The target is the S4 RNA-binding domain of tyrosine--tRNA ligase 1 from Bacillus licheniformis.

Target sequence: LPLVEILVQSKLSPSKRQAREDITNGAVYVNGERRTDVADVLTADDRIEGQFTVIRRGKKKYFLLTY

Starting nanobody, numbered sequentially rather than by an antibody scheme: QLQLQESGPGLVKPSETLSLTCTVSGGSDSFRIYIWSWIRQPPGKGLEWIGHIIASVVTDYNPSLENRVTISVDTSKNQFSLKLSSVTAADTAVYYCARSDVNGDDADSADYRGQGTLVTVSS

Predicted structure:
Amino acid sequence: LPLVEILVQSKLSPSKRQAREDITNGAVYVNGERRTDVADVLTADDRIEGQFTVIRRGKKKYFLLTY
Amino acid sequence: QLQLQESGPGLVKPSETLSLTCTVSGGSDSFRIYIWSWIRQPPGKGLEWIGHIIASVVTDYNPSLENRVTISVDTSKNQFSLKLSSVTAADTAVYYCARSDVNGDDADSADYRGQGTLVTVSS
Repeated sequence: LPLVEILVQSKLSPSKRQAREDITNGAVYVNGERRTDVADVLTADDRIEGQFTVIRRGKKKYFLLTY
Repeated sequence: QLQLQESGPGLVKPSETLSLTCTVSGGSDSFRIYIWSWIRQPPGKGLEWIGHIIASVVTDYNPSLENRVTISVDTSKNQFSLKLSSVTAADTAVYYCARSDVNGDDADSADYRGQGTLVTVSS
């Protein structure tokens, strides 16, 4: 699932346009690591113990993906 | 009902490490699905966020403290801990542990907070 889609479906970003800007501006983190590639796609390597991925937008807005 | 209880020494000497533990009881959900935070209030001042941990491993710390702070989780004991190194008198404060919903609008919006424990840094 593309990172842009995750940001929109989680409501961390209100639209795909805003999601791309958030990524480009360096406001998006996956498991604490900044991601700046708007074409980024989460893979199994992004899963903590195969069960969780932690997405952050900005300083305080989080979404926990569960698998 | 979920309860959070801070524990640790109330007096710490300057230059040493402040170490606190928060014990979580009464909850039924996985420890990993919440944000677990440490917050402090120096005497006569407002609340200051120290940092938090999510999914037992993903940490974020207040930039003014980040070089001295470690937050960790022991899921087998339902505990998470704070270590703050190289303390000075400025670190004297009431320390609170707190929980927030990961999928809420703001990680600072704790739904549960401990009673707080005073830690004094003095010779």

Every structure and binding outcome here is a computed prediction, and none has been measured.

Q: What happens when the binder has leucine in place of Ile54 and glycine in place of Ala107?

A: The pair is predicted to impair binding, so the starting sequence remains the working design. Ile54, in CDR2, rests against the target's Val54 and Tyr62, while Ala107, in CDR3, meets target Lys60 and Tyr62. The candidate has no reliable pose, but altered branching and a lost methyl group could loosen this packing.

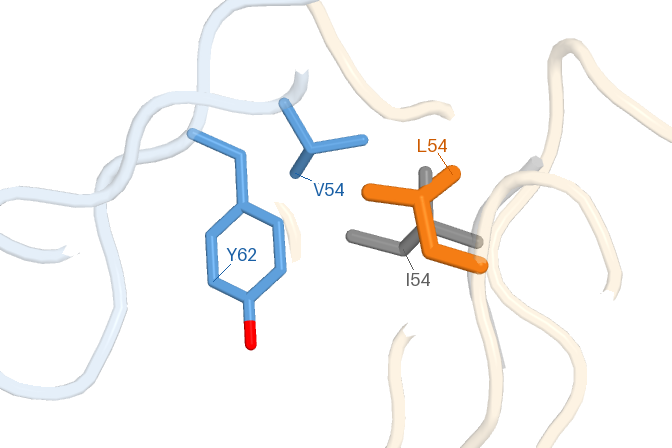
Leucine (orange) in place of binder Ile54 (gray), with target Val54 and Tyr62 (blue). Here and below, any dashes link polar atoms that lie close in one sampled model; some don't hold up in repeat predictions, and the text doesn't count them.

Q: How does the binder fare with leucine in place of Arg32, threonine in place of His52 and tyrosine in place of Asp108?

A: The predicted effect is negative. The original residues supply, respectively, a salt bridge to target Glu49, a hydrogen bond to target Tyr62 and a salt bridge to target Lys60. Losing any could matter, though the model cannot place this candidate with confidence.

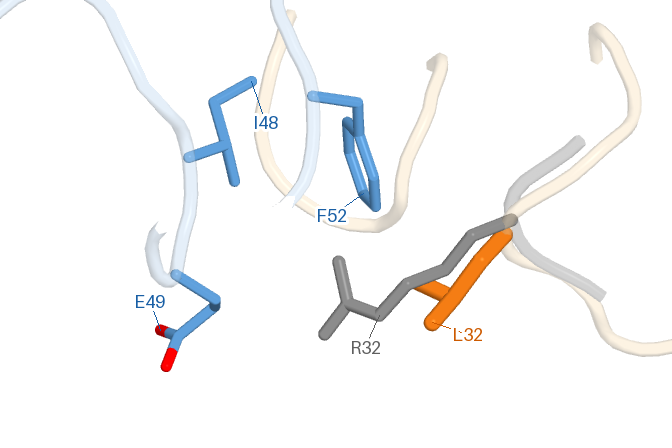
Leucine in place of binder Arg32, with target Ile48, Glu49 and Phe52.

Q: What about valine in place of both Arg32 and Ala55, and isoleucine in place of Val57?

A: This candidate is less likely to bind, by the model, and its pose is uncertain. Valine cannot keep the binder's salt bridge to target Glu49. The larger side chains at binder positions 55 and 57 might also crowd target Ile48.

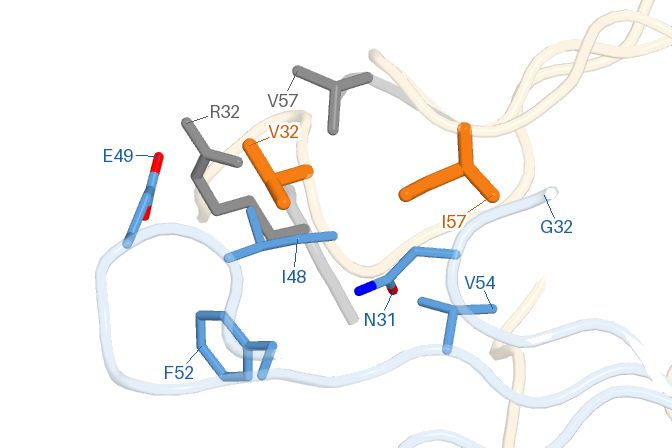
Valine and isoleucine in place of binder Arg32 and Val57, with target Ile48, Glu49 and Phe52.

Q: What follows from isoleucine in place of the binder's Phe31, valine in place of Ile54 and threonine in place of Val57?

A: These changes are predicted to diminish binding. Phe31 has no stable contact, but Ile54 and Val57 cover the target's Val54, Tyr62 and Ile48. Smaller or more polar side chains may cover that hydrophobic patch poorly, although no dependable pose confirms it.

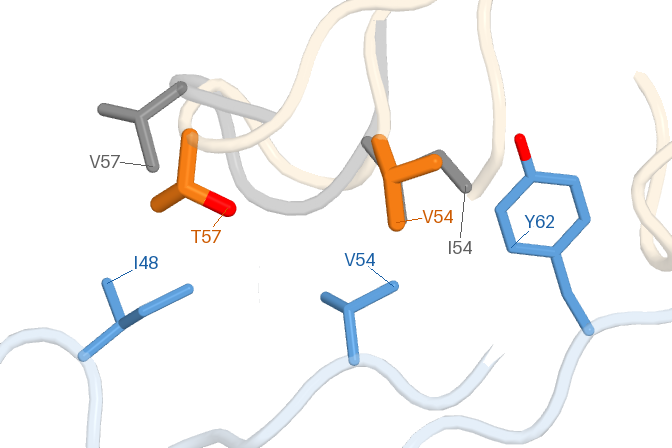
Valine and threonine in place of binder Ile54 and Val57, overlaid on the earlier pose with target Ile48, Val54 and Tyr62.

Q: And arginine in place of the binder's Ile54, with asparagine in place of Asp105?

A: The model finds binding less likely and settles on no clear pose. Arginine would bring a charge against target Val54 and Tyr62, a plausible cost. Asp105 bonds to target Lys61 through backbone, an interaction asparagine could in principle keep.

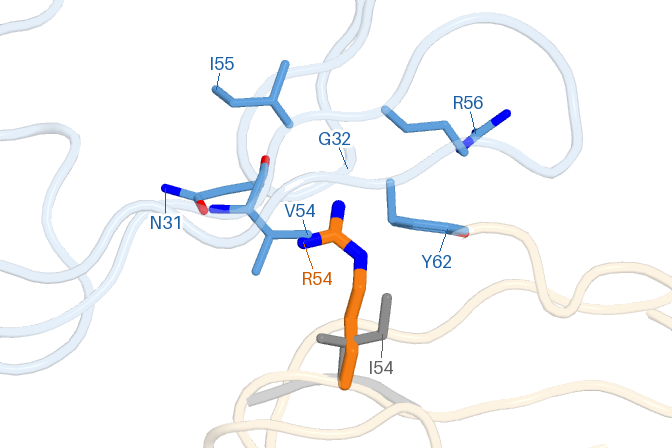
Arginine in place of binder Ile54, overlaid on the earlier pose with target Val54, Arg56 and Tyr62.

Q: What if CDR3 has serine in place of Asp105, valine in place of Ala107 and leucine in place of Asp108?

A: Predicted binding is about the same, and the changes are not kept. The hydrogen bonds to target Lys60 and Lys61 disappear, along with the salt bridge from position 108. Binder Val107 still meets target Tyr62, though Ile35 no longer does. The contacts do not explain why these losses cost so little.

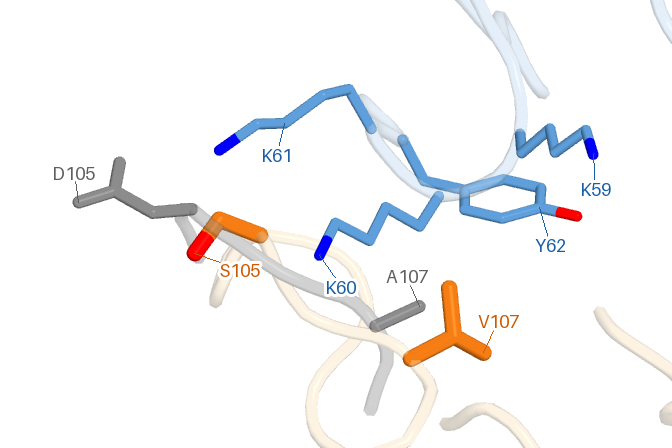
Valine and serine in place of binder Ala107 and Asp105, with target Lys60, Lys61 and Tyr62.

Q: How about serine in place of Asp106 and phenylalanine in place of Asp108?

A: Together they are predicted to impair binding, leaving the pose unresolved. Both binder aspartates lie against target Lys60. Since the previous candidate tolerates losing Asp108, the trouble may be losing Asp106, removing both charges or adding a bulky ring.

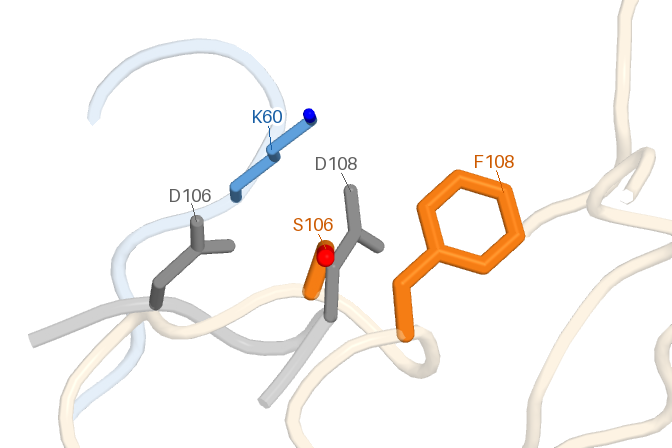
Serine and phenylalanine in place of binder Asp106 and Asp108, overlaid on the earlier pose with target Lys60.

Q: What comes of leucine in place of the binder's Ile33, valine in place of Ile54 and alanine in place of Val102?

A: The predicted effect is negative, with no trustworthy structure to inspect. Ile33 and Val102 both contact target Leu64, and Ile54 contacts target Val54 and Tyr62. Each change is conservative, but together they may disturb the fit across these strands.

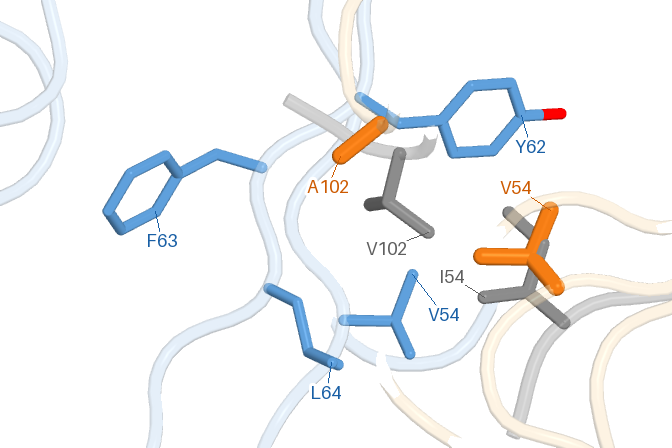
Valine and alanine in place of binder Ile54 and Val102, with target Val54, Tyr62 and Leu64.

Q: Suppose the binder has phenylalanine in place of Ile33, glutamate in place of Val58 and alanine in place of Asp106?

A: By the model, it is less likely to bind. Its placement is uncertain, and each change offers a possible cause: extra bulk at target Leu64, a charge beside target Val54, and a missing acid near target Lys60.

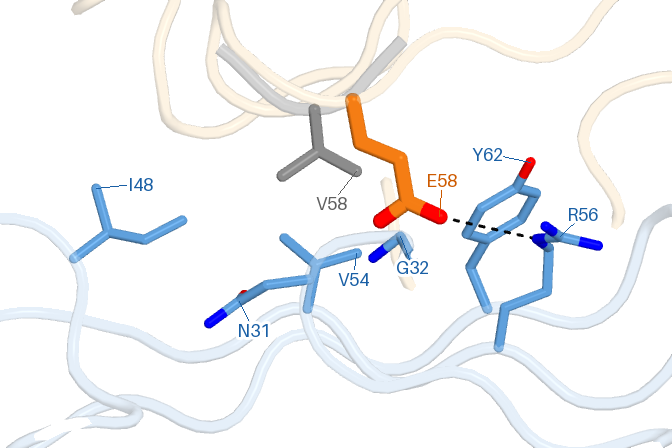
Glutamate in place of binder Val58, with target Asn31, Ile48 and Val54.

Q: What about leucine in place of the binder's Ile33, methionine in place of Ile54 and phenylalanine in place of Asp60?

A: This combination is predicted to diminish binding and yields no reliable pose. The isoleucines lie on the target's strands, where shape may matter as well as hydrophobicity. Asp60 only grazes target Arg56, Lys59 and Tyr62, but its charge may suit that basic neighborhood.

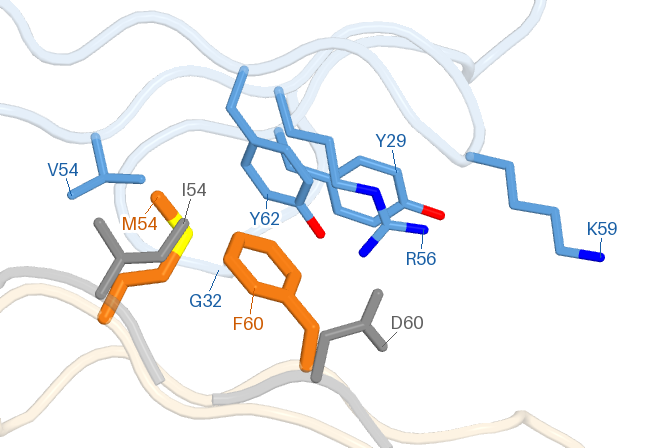
Phenylalanine and methionine in place of binder Asp60 and Ile54, with target Val54, Arg56, Lys59 and Tyr62.

Q: How does the binder respond to glutamate in place of Ile54 and leucine in place of Val102?

A: Binding becomes less likely, by the model, and the new contacts cannot be read with confidence. Burying an acid against target Val54 and Tyr62 is probably costly, though the larger leucine beside target Leu64 could contribute.

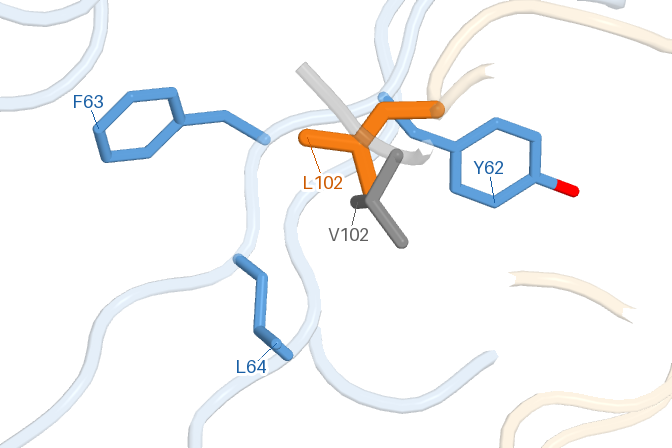
Leucine in place of binder Val102, overlaid on the earlier pose with target Tyr62, Phe63 and Leu64.

Q: What happens with aspartate in place of the binder's Ser30 and glycine in place of Asp105?

A: The pair is predicted to boost binding greatly, and this candidate becomes the working design. Asp30 only brushes target Phe52, and Gly105 gives up the hydrogen bond to target Lys61. Elsewhere, binder Arg32 gains a hydrogen bond to target Gln51 and Ile33 reaches target Phe52, while Ala107 loses its contacts. CDR1 may be seated better, but neither change can be credited alone.

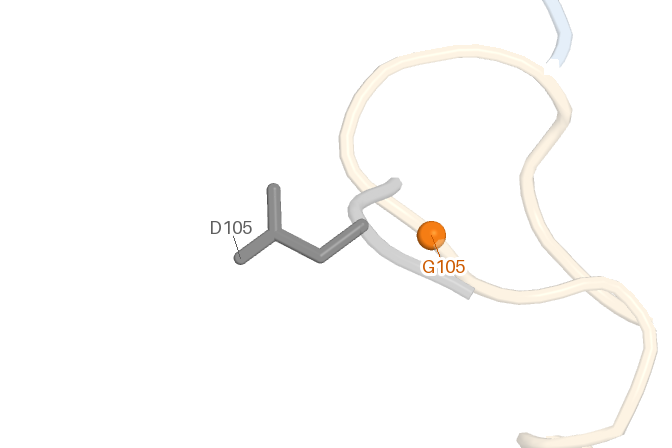
Glycine in place of binder Asp105, with the earlier binder overlaid on the candidate's pose and no target residue near enough to draw.

Q: What if CDR3 has proline in place of Asp101, alanine in place of Val102 and tyrosine in place of Ala110?

A: The predicted effect is strongly positive, and all three join the working design. Ala102 keeps valine's contact with target Leu64 but not with Tyr62 or Phe63. Positions 101 and 110 make no lasting contact before or after. However, binder Asp60 gains a salt bridge to target Arg56, and Ala107 recovers its backbone hydrogen bond and packing with target Lys60, suggesting an indirect effect through loop shape.

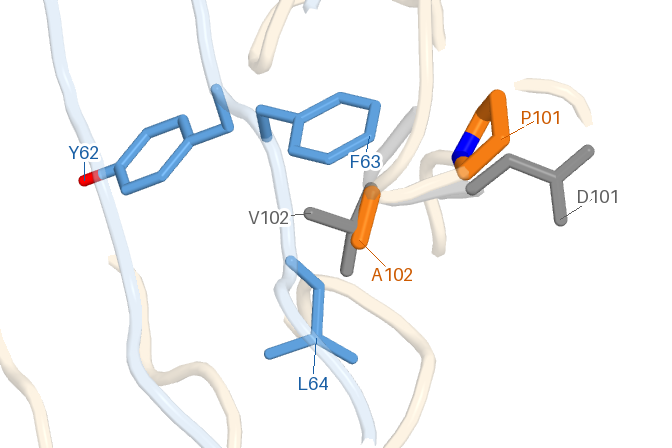
Alanine and proline in place of binder Val102 and Asp101, with target Tyr62, Phe63 and Leu64.

Q: And arginine in place of the binder's Val57, with aspartate in place of Ser109?

A: The predicted effect is roughly neutral, so the working design stands. Arginine leans on target Ile48 as valine does, perhaps using the nonpolar stretch of its side chain. Neither residue at binder position 109 steadily touches the target.

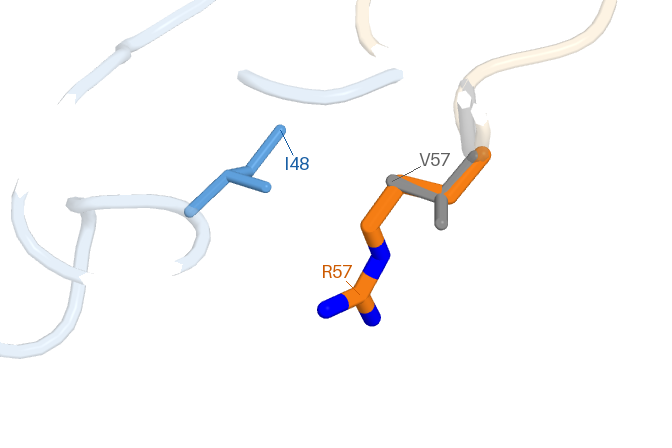
Arginine in place of binder Val57, with target Ile48.

Q: What follows from glycine in place of the binder's Asp30 and arginine in place of Ala102?

A: These changes are predicted to impair binding severely. Alanine's packing against target Leu64 gives way to a glancing contact, position 30 loses its light touch on target Phe52, and binder Arg32 no longer bonds to target Gln51. Arginine may be too large and polar here, and glycine may loosen CDR1.

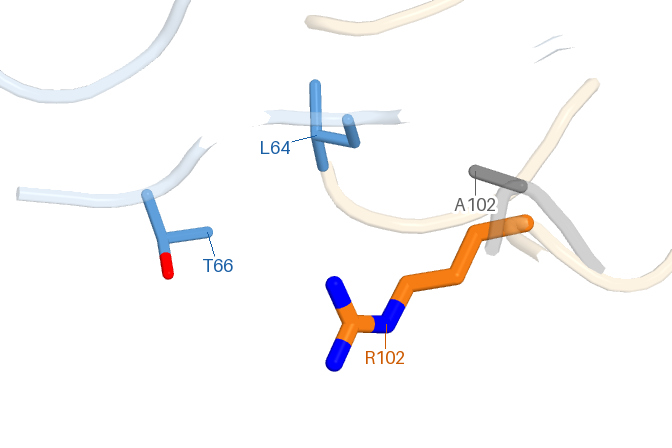
Arginine in place of binder Ala102, with target Leu64 and Thr66.

Q: How about valine in place of Ala102, glutamate in place of Asp106 and proline in place of Ala107?

A: This candidate is less likely to bind, by the model. Valine adds contacts with target Tyr62 and Phe63, and glutamate keeps the salt bridges to target Lys60 and Lys61 without aspartate's packing. Proline, which has no backbone NH, loses the hydrogen bond to Lys60, one plausible cause. Binder Ile35 also parts from Tyr62.

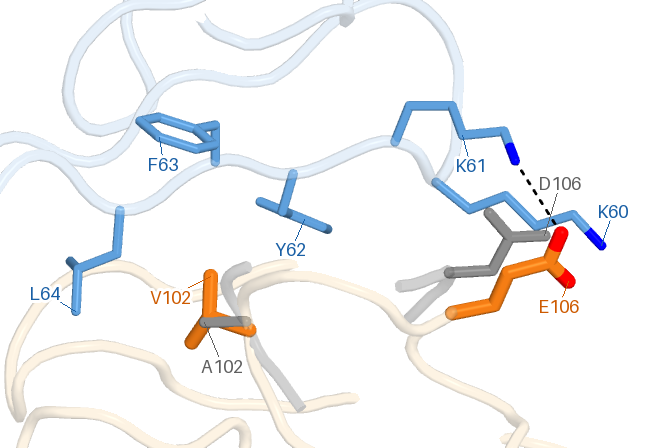
Valine and glutamate in place of binder Ala102 and Asp106, with target Lys60, Lys61, Tyr62 and Leu64.

Q: What comes of threonine in place of the binder's Val57, aspartate in place of Pro101 and valine in place of Ala102?

A: Predicted binding hardly moves, and the working design is retained. Threonine has less contact with target Ile48, while Val102 reaches target Tyr62 and Phe63 as well as Leu64. Two of three earlier changes are undone here without evident cost, which hints that binder Tyr110 matters, although it is never tested alone.

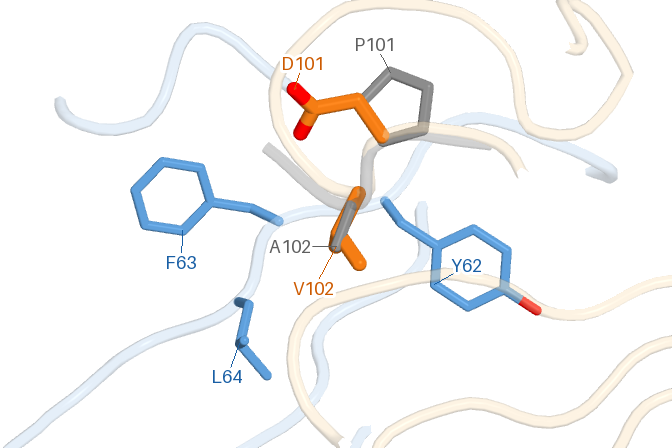
Valine and aspartate in place of binder Ala102 and Pro101, with target Tyr62, Phe63 and Leu64.

Q: Suppose the binder has leucine in place of Val58 and proline in place of Asp60?

A: The predicted effect is strongly negative. Leucine preserves the contacts with target Asn31 and Val54, but proline loses the salt bridge to target Arg56 and only skims Tyr62. The missing charge pair or proline's backbone constraint may be responsible, though leucine cannot be excluded.

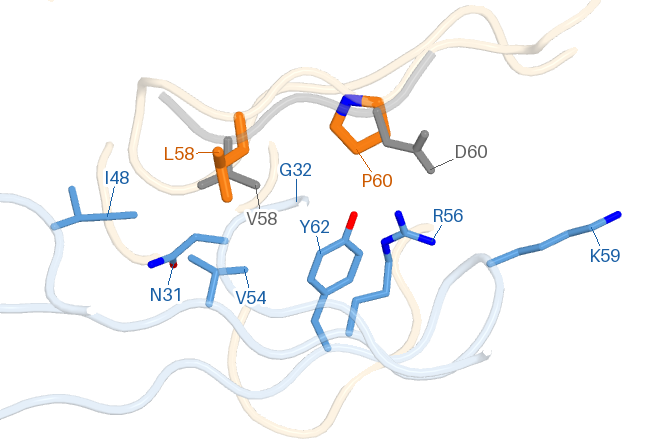
Leucine and proline in place of binder Val58 and Asp60, with target Asn31, Val54, Arg56 and Tyr62.

Q: What happens with methionine in place of the binder's Ile35 and phenylalanine in place of His52?

A: The pair is predicted to diminish binding sharply. Both still contact target Tyr62, but phenylalanine cannot make histidine's hydrogen bond to it. Binder Asp60 bonds to that tyrosine instead, while Ile54 loses touch with it. Target Lys60 also loses its salt bridge with binder Asp106 and packing with Ala107, suggesting a disturbance that spreads across the interface.

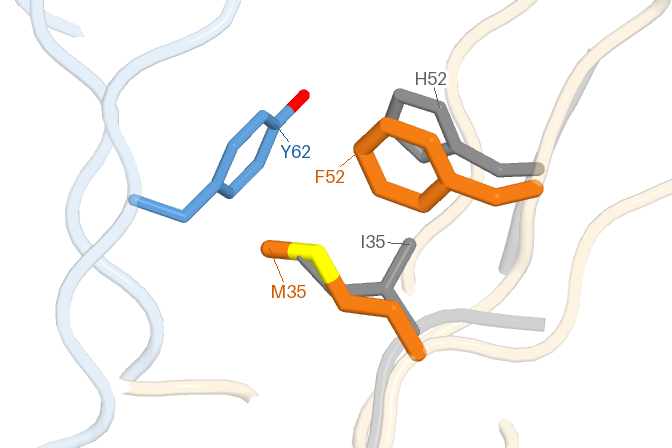
Phenylalanine and methionine in place of binder His52 and Ile35, with target Tyr62.

Q: Which design is best overall?

A: It carries Asp30, Pro101, Ala102, Gly105 and Tyr110. By the model it is far more likely to bind than the start, and its interface is predicted with confidence.

Its sequence: QLQLQESGPGLVKPSETLSLTCTVSGGSDDFRIYIWSWIRQPPGKGLEWIGHIIASVVTDYNPSLENRVTISVDTSKNQFSLKLSSVTAADTAVYYCARSPANGGDADSYDYRGQGTLVTVSS

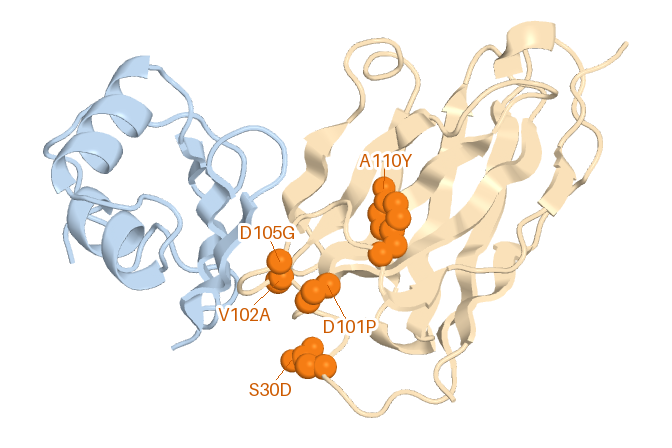
The final complex, with the target pale blue, the binder pale orange and side chains that differ from the start as orange spheres.

Q: What does this target want from a binder?

A: The predictions favor well-fitted hydrophobic side chains over the target's strands: binder Ile33 on Phe52 and Leu64, Ile35 on Tyr62, Ile54 on Tyr62 and Val54, Val58 on Val54, and alanine or valine at 102 on Leu64. Binder position 57, beside target Ile48, appears more permissive.

Around this patch they favor matched polar partners. Binder Arg32 pairs with target Glu49 and Gln51, His52 with target Tyr62, and Asp60 with target Arg56. Binder Asp106 meets target Lys60 and Lys61, and the more dispensable Asp108 also meets Lys60. Binder Asn103 and Ala107 hydrogen bond to the target's backbone.

The predictions disfavor candidates that replace binder Arg32, Ile33, His52 or Ile54, put charge at 54, 58 or 102, or put proline at 60 or 107, although each of these is tested only alongside other changes. Both large predicted gains include positions with little direct contact, so the model favors preserving the central contacts while varying the loop residues around them.